# Mutating a nanobody against a cellobiose PTS IIB protein

The starting design is a 125-residue nanobody that rests all three of its CDR loops on the cellobiose-specific IIB component of a Bacillota phosphotransferase system (PTS).

Target sequence: MKILLICNAGMSTGILQMKLEEEAQKLHLDAEVLAIPMSEIDDHIKDSDAVLLGPQIRFAYNDVRKMVSEDKPVMVIAAQDFGIMNAEKIMNDLVEELNK

Starting nanobody: EVQLLESGGGEVQPGGSLRLSCAASGFTFRIIIMSWYRQAPGKQREWVSTIGSRGRTTYAESVKGRFTISRDNAKNTLYLQMSSLRAEDTAVYYCAKQNLGSRDDPESEKAYDYWGQGTLVTVKP

Predicted starting complex, target first:
């Protein structure tokens, strides 16, 4: 499963990507998390199974939702969860959406 | 509804080959970990092989090198290619669908929420 993490690039983004991958391993998702800037979305969106948007680009939700088939989650990470890098909460919410 | 339908079982001579299929429906197959289990008469059901959504495979030591698990995500189908079959491979073979979000090890039955009816494989003496 390929999960896109779309947010502003930076060291904090790489740490969150690693924490999300660690959580996915605990959930046995056989998942890859790829952190990208919004400018690269067209290169990756077609091959994705889920999209996580950083809170700083919440304004892009509707545009991204239109690019992704309805059966694939597009979720905005809550600012609190992003700030503390709460990968467990983020991944549990994603799994909940995938089970719908 | 989730449905899993195994096929391809039958009788074979020792050293023979069979290919099992599991047709899946009612869930997003491409993101789900799938497994084969087997149950010989009078024995507990045992794990055989697991395949991840991106194609990573693991095998029970007893079948490693003889069995190959694969999947076709476009056809929503799981496969088990069995070679060099032995009498101890005689069992009902089941496909199992991961309970998405389970933290249980994929080799544990607790990781799976749906099972097929099974297909019988008999290796003649």
């Amino acid at each position: 499963m390929k999960i896109l993490l779309i947010c502003n690039a930076g060291m904090s983004t790489g740490i969150l990507q690693m924490k999300l991958e660690e959580e996915a391993q605990k959930l046995h998702l056989d998942a890859e998390v790829l952190a990208i800037p919004m400018s690269e979305i067209d290169d990756h969106i077609k091959d994705s199974d889920a999209v996580l948007l950083g809170p700083q680009i919440r304004f892009a939700y509707n545009d991204v939702r239109k690019m992704v088939s309805e059966d694939k989650p597009v979720m905005v990470i809550a600012a609190q969860d992003f700030g503390i890098m709460n990968a467990e909460k983020i991944m549990n919410d994603l799994v909940e959406e995938l089970n719908k | 509804e989730v449905q899993l339908l195994e096929s391809g079982g039958g009788e074979v001579q020792p050293g023979g080959s069979l290919r099992l299929s599991c047709a899946a429906s009612g869930f997003t197959f491409r993101i789900i970990i799938m497994s084969w289990y087997r149950q010989a008469p009078g024995k507990q059901r045992e794990w055989v092989s697991t395949i991840g959504s991106r194609g990573r495979t693991t095998y029970a030591e007893s079948v490693k090198g003889r069995f190959t698990i694969s999947r076709d995500n476009a056809k929503n189908t799981l496969y088990l290619q069995m070679s060099s079959l032995r009498a101890e491979d005689t069992a009902v073979y089941y496909c199992a669908k991961q309970n998405l979000g389970s933290r249980d090890d994929p080799e544990s039955e607790k990781a799976y929420d749906y099972w097929g009816q099974g297909t019988l494989v008999t290796v003649k003496p």

With each chain numbered sequentially, CDR1 reaches toward target D49 and D71, CDR2 lies along target D30 and E32, and CDR3 covers target H28 and the neighbouring helices. Every structure and binding effect here is computed by a prediction model, not measured. Each variant is compared with the reference, the best design up to that point.

## R to Y at position 103

Binder R103 forms salt bridges with target E23 and E88, leans on L27 and bonds to H28 through its backbone. What happens with tyrosine?

Prediction: The modelled interface improves, and this variant becomes the reference. Y103 hydrogen-bonds to target E23 and N92, packs against K26 and L27, and keeps the backbone bond. Binder Q98 also gains a bond to the backbone of target L27. A ring with a polar tip seems to suit this partly greasy patch.

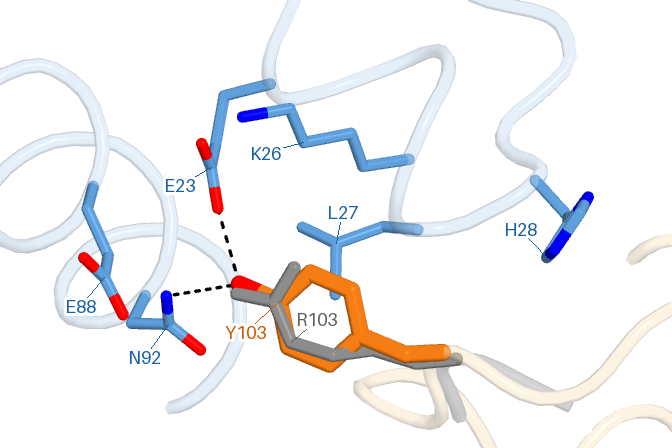
R to Y at position 103, with the old side chain gray, the new one orange and target residues, including E23, L27 and N92, blue. Here and below, any dashes link polar atoms that lie close in one sampled model; the text follows the consensus of the predictions, so the two can differ.

## Q to Y at position 98

Binder Q98 hydrogen-bonds to the backbone of target L27 and H28. Can tyrosine stand in?

Prediction: The variant ranks worse. Y98 rests against target H28 without either bond, and binder I31, I33 and S53 each lose a contact. The bulky ring may nudge the other loops out of place.

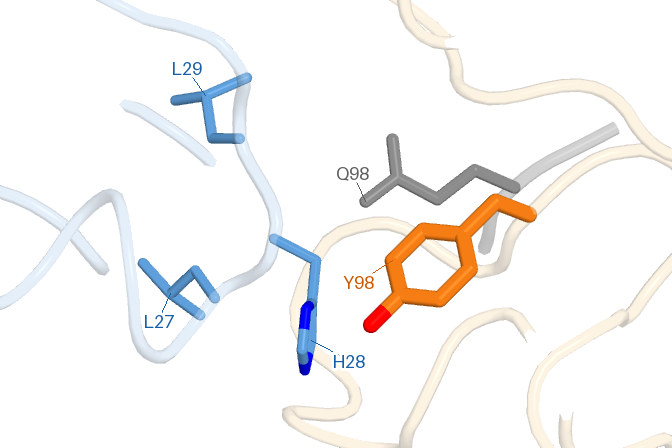
Q to Y at position 98, beside target L27, H28 and L29.

## Q to S at position 98

Could a small polar serine take over binder Q98's bonds to the target backbone?

Prediction: The mutation is predicted to be very harmful. The nanobody has no reliable placement, so its contacts cannot be read. Serine may be too short to span the gap.

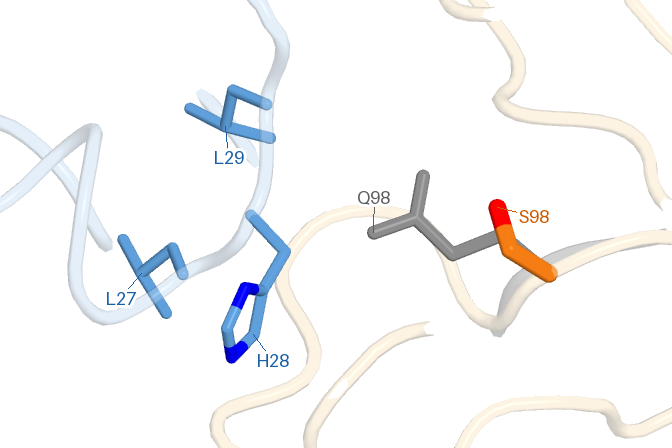
Q to S at position 98, with target L27, H28 and L29.

## R to T at position 56, D to S at 105, K to E at 110

Binder R56 grazes target D30, binder D105 grazes target H28, and binder K110 has no lasting contact. What comes of changing all three?

Prediction: Together they are predicted to improve binding, and all are carried forward. T56 hydrogen-bonds to target D30, while S105 stays marginal and E110 has no steady partner. The new bond is a plausible cause, but no mutation is tested alone.

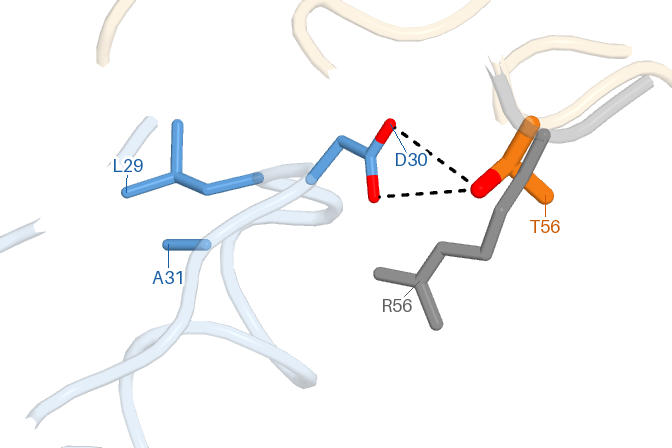
R to T at position 56, near target L29, D30 and A31.

## R to W at position 54

Binder R54 lies across target M1 and D30 to E32, forming a salt bridge with E32. How does tryptophan compare?

Prediction: The modelled interface deteriorates sharply. W54 covers similar ground and retains a backbone bond to target D30, but the salt bridge is gone. Packing apparently cannot replace positive charge on this acidic stretch.

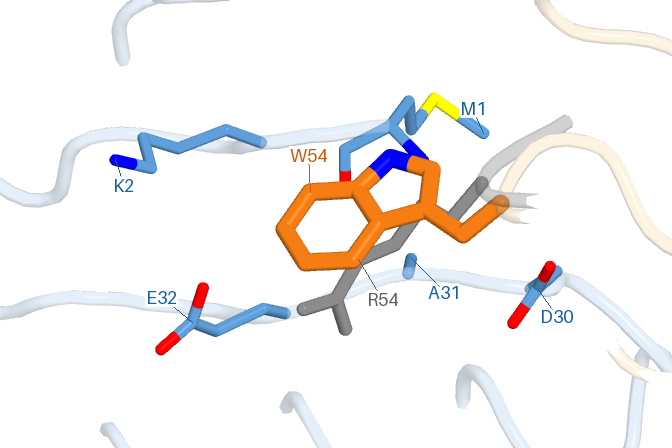
R to W at position 54, with target M1, K2, D30 and E32.

## R to T at position 30

Binder R30 pairs with target D49 and D71, close to the positive K72. What does a neutral threonine do?

Prediction: It is predicted to be harmless, ranking about level, and the reference keeps arginine. T30 makes no lasting contact. Relief from repulsion by target K72 may offset the lost salt bridges.

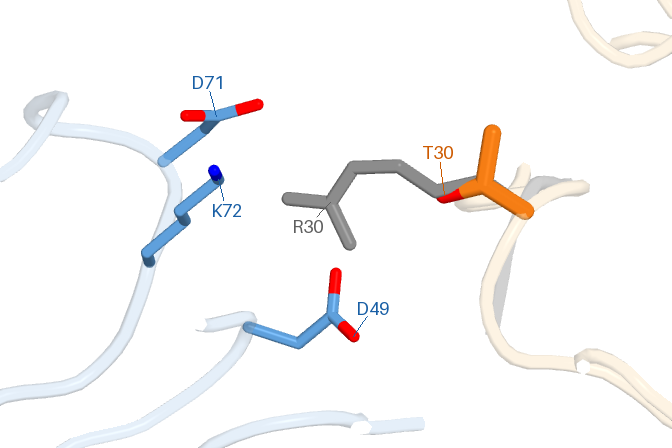
R to T at position 30, with target D49, D71 and K72.

## Y to N at position 103

Binder Y103 lies against target K26 and L27 while bonding to E23 and N92. Would asparagine serve?

Prediction: This variant ranks far worse. N103 retains only the backbone bond to target H28, and binder T56 and Q98 each lose a bond. Asparagine probably lacks both the reach and the flat surface of the ring.

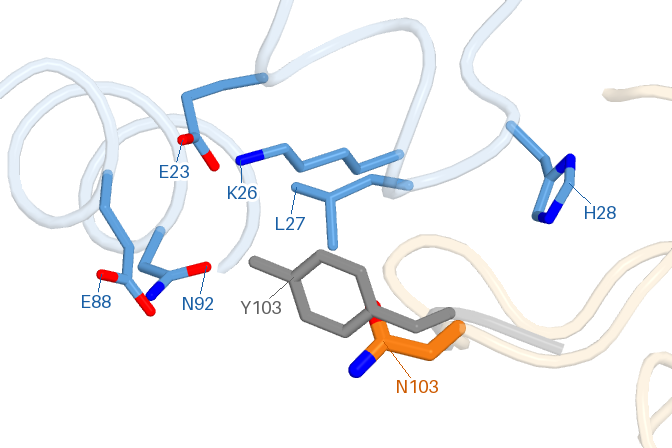
Y to N at position 103, among target E23, K26, L27 and N92.

## G to M at position 101

Binder G101 only skims target L27 and V95. What if it carries a long hydrophobic side chain?

Prediction: Methionine is predicted to impair binding severely. It meets target V95, but binder L100 loses its contact with target L98 and its bond to N99, and binder T56 lets go of target D30. The loop may need glycine's small size or flexibility.

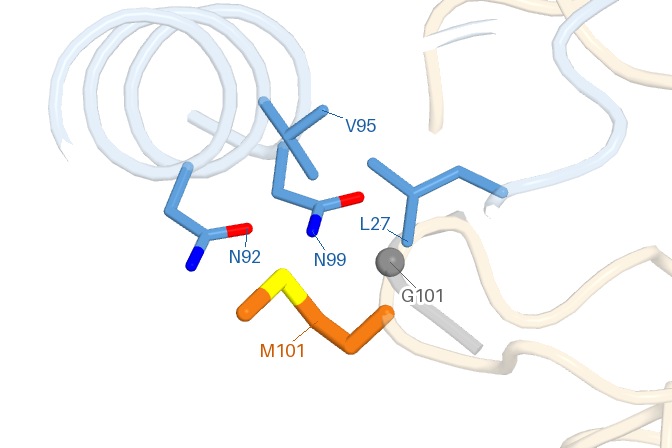
G to M at position 101, near target L27, V95 and N99.

## I to M at position 31, G to H at 52, Y to I at 103

Binder I31 touches target M1, D49 and L98, binder G52 brushes target D30, and binder Y103 links target E23 and N92. How does this triple mutation fare?

Prediction: It ranks far worse. No dependable bound arrangement emerges, so contacts cannot explain why. Losing the tyrosine is one suspect, though any of the three could contribute.

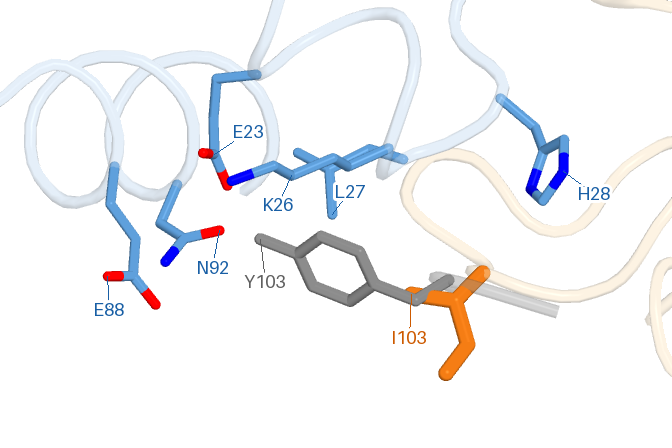
Y to I at position 103, with target E23, L27 and N92.

## S to N at position 53

Binder S53 hydrogen-bonds to the backbone of target M1 and D30. Can an amide do the hydroxyl's job?

Prediction: The modelled interface deteriorates greatly. N53 still bonds to target D30 but not M1, and binder R54 and T56 both lose bonds to D30. The larger side chain probably pries CDR2 away.

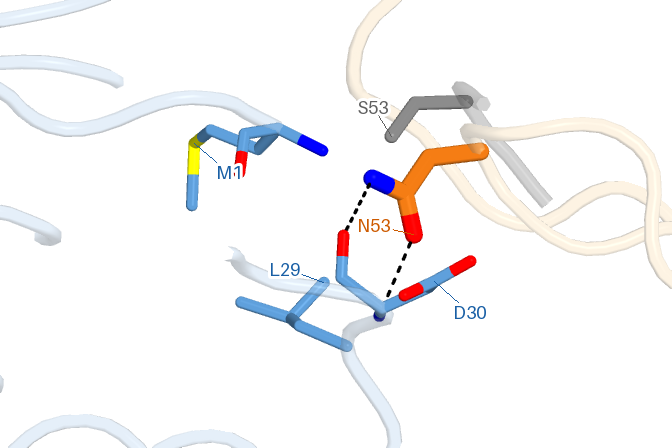
S to N at position 53, beside target M1, L29 and D30.

## R to N at position 30, S to T at 53, S to G at 102

Binder R30 pairs with target D49 and D71, binder S53 bonds to target M1 and D30, and binder S102 skims target K26 to H28. What is the combined effect?

Prediction: The set is predicted to be very harmful. N30 bonds to target D49, T53 preserves serine's bonds and G102 remains peripheral, yet binder T56 and Q98 each lose a bond. The loops may have shifted, with no single mutation clearly responsible.

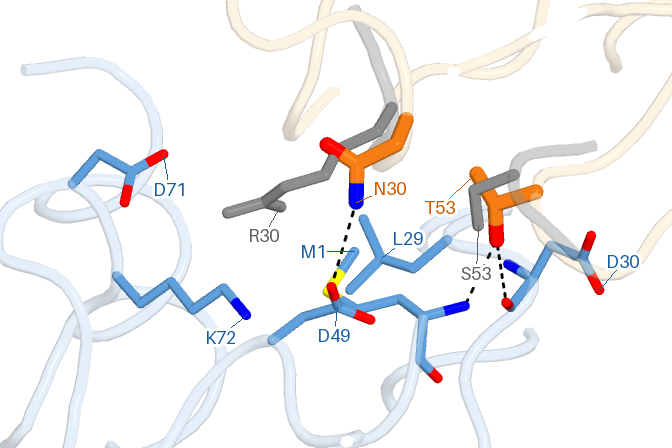
S to T at position 53 and R to N at 30, with target M1, D30, D49 and D71.

## T to S at position 56, Y to Q at 103, S to L at 105

Binder T56 bonds to target D30, binder Y103 bonds to target E23 and N92, and binder S105 grazes target H28. How do these replacements compare?

Prediction: The variant ranks much worse. S56 loses the bond to target D30, Q103 keeps only target L27 and H28 as partners, and L105 adds little. The missing hydrogen bonds probably matter, though their shares cannot be separated.

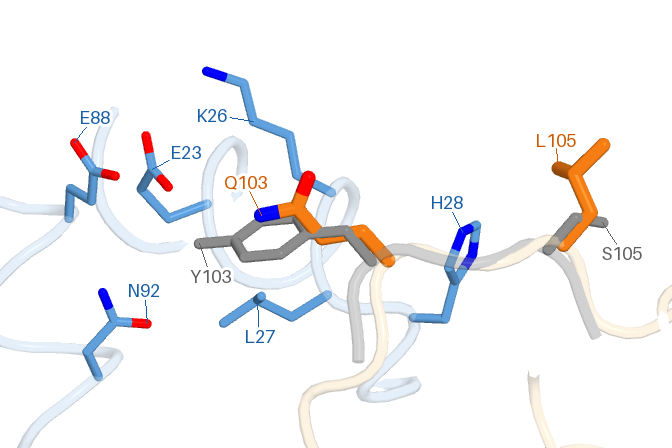
Y to Q at position 103 and S to L at 105, with target E23, L27, H28 and N92.

## S to T at position 102

Binder S102 makes only glancing contact with target K26, L27 and H28. Does an extra methyl group matter?

Prediction: Threonine is predicted to impair binding. The contacts are unchanged and offer no explanation, although a branched side chain might strain the loop.

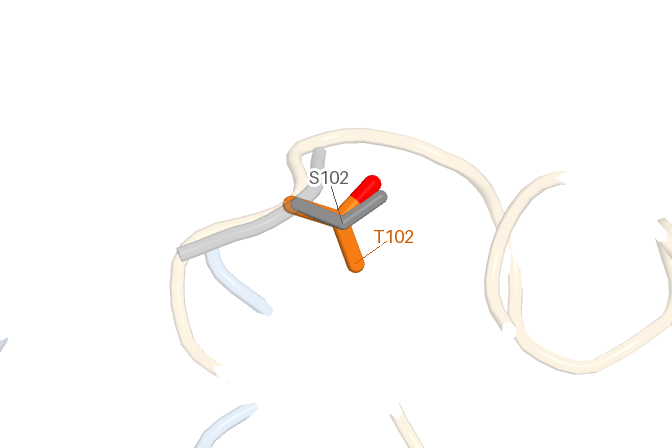
S to T at position 102, with no target residue near enough to draw.

## P to N at position 106

Binder P106 sits against target H28. What follows when asparagine replaces it?

Prediction: The modelled interface deteriorates markedly. N106 hardly reaches the histidine, and binder T56, Q98 and L100 each lose a hydrogen bond. Proline's rigid ring may hold CDR3 in shape as well as supplying a contact.

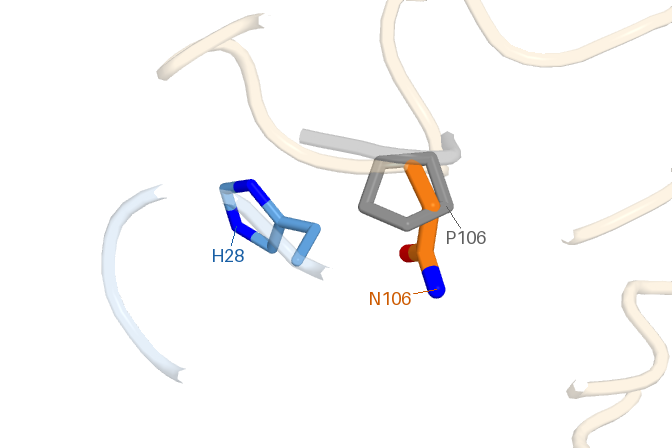
P to N at position 106, next to target H28.

## I to L at position 33

In the current reference, binder I33 packs against target H28 and L29. What does its isomer leucine do?

Prediction: The mutation is predicted to be helpful and joins the reference. L33 itself only brushes target H28, but binder T56 gains a backbone bond to target D30. Moving the side chain's branch point may let CDR2 settle closer.

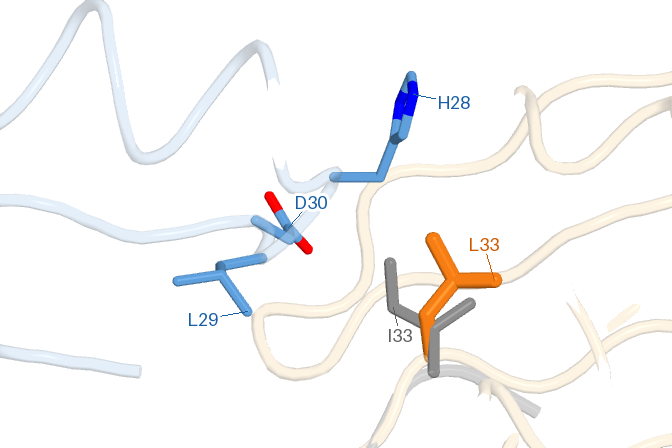
I to L at position 33, with target H28, L29 and D30.

## L to V at position 100

Binder L100 nestles against target L98 and N99, with a backbone bond to N99. How does the shorter valine fare?

Prediction: It ranks far worse. V100 keeps that bond but packs against target V95 instead, and binder S53 loses a bond to target L29. Leucine's length seems necessary to cover the end of this helix.

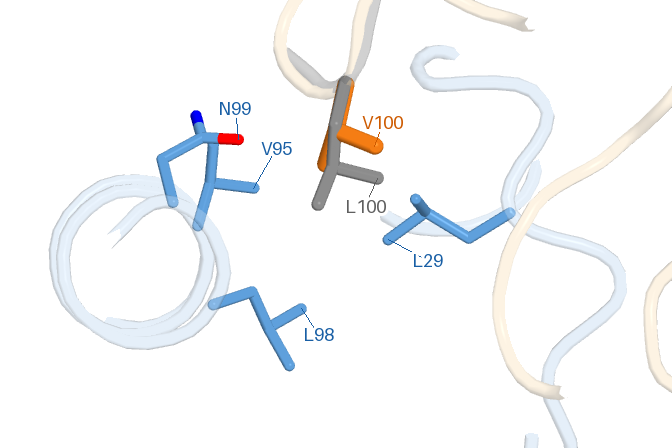
L to V at position 100, near target V95, L98 and N99.

## G to R at position 52, S to G at 53, S to N at 105

Binder S53 now bonds to the backbone of target M1, L29 and D30, while binder G52 and S105 lightly touch target D30 and H28 respectively. What happens when all three change?

Prediction: The combination is predicted to impair binding greatly. R52 lies against target H28 and D30, but G53 makes none of serine's bonds, and N105 stays marginal. Binder R30 and T56 also lose interactions. The missing hydroxyl is a likely contributor, though it is not isolated here.

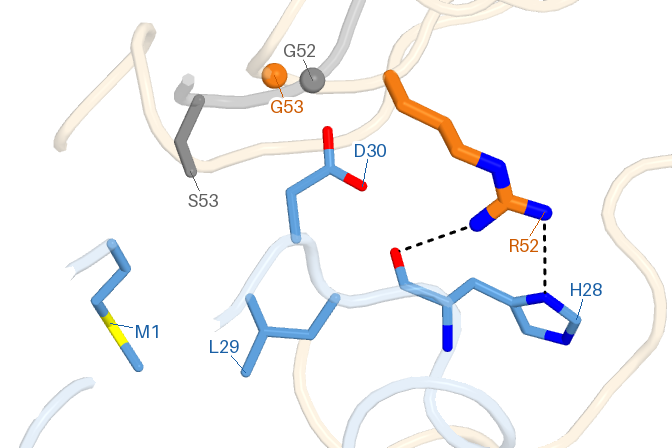
S to G at position 53 and G to R at 52, with target M1, H28, L29 and D30.

## Q to L at position 98

Binder Q98 bonds to the backbone of target L27 and H28. Would a nonpolar side chain of similar size do?

Prediction: Leucine is predicted to be very harmful. It touches target H28 but cannot make those bonds, and binder S53 loses its backbone bond to target D30. Alongside the tyrosine and serine variants, this suggests that both glutamine's length and its amide count.

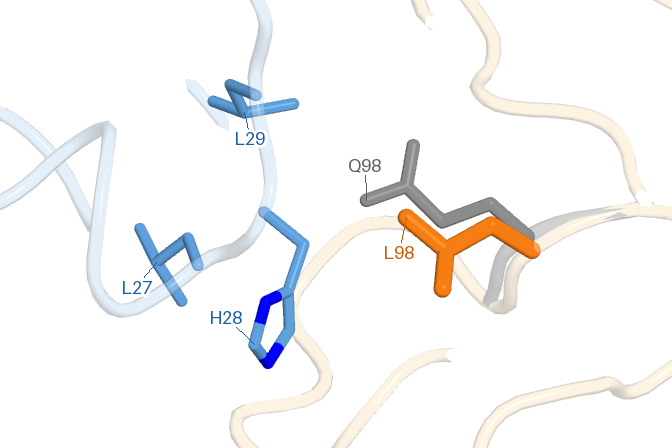
Q to L at position 98, beside target L27, H28 and L29.

## The resulting design

The best design ranks far better than the start and has a confidently predicted interface. It carries I to L at position 33, R to T at 56, R to Y at 103, D to S at 105 and K to E at 110.

Final sequence: EVQLLESGGGEVQPGGSLRLSCAASGFTFRIILMSWYRQAPGKQREWVSTIGSRGTTTYAESVKGRFTISRDNAKNTLYLQMSSLRAEDTAVYYCAKQNLGSYDSPESEEAYDYWGQGTLVTVKP

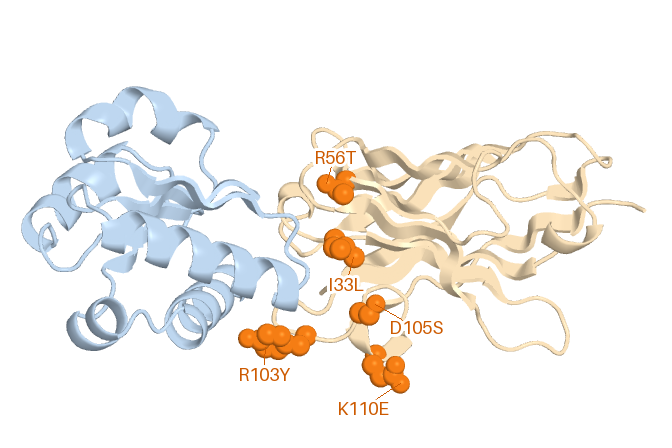
The final complex, with the target pale blue, the binder pale orange and the mutated side chains as orange spheres.

## What this target wants

The predictions favor a binder that hydrogen-bonds to the target's exposed backbone from L27 to D30, using a small serine at binder position 53 and a longer glutamine at 98. Nearby, they favor arginine at 54 to pair with target E32. Threonine at 56 adds bonds to target D30, although its predicted benefit is seen only in combination, and leucine is preferred to isoleucine at 33.

Against the helices, the favored binder residues are tyrosine at 103, which both packs and hydrogen-bonds, and leucine at 100. Binder G101, S102 and P106 appear worth keeping, perhaps for loop shape, while the salt bridges from binder position 30 look dispensable.

The changes to avoid, on these predictions, are added bulk at binder positions 53 and 101, shorter side chains at 100 and 103, and trading the polar interactions at 54 and 98 for packing alone.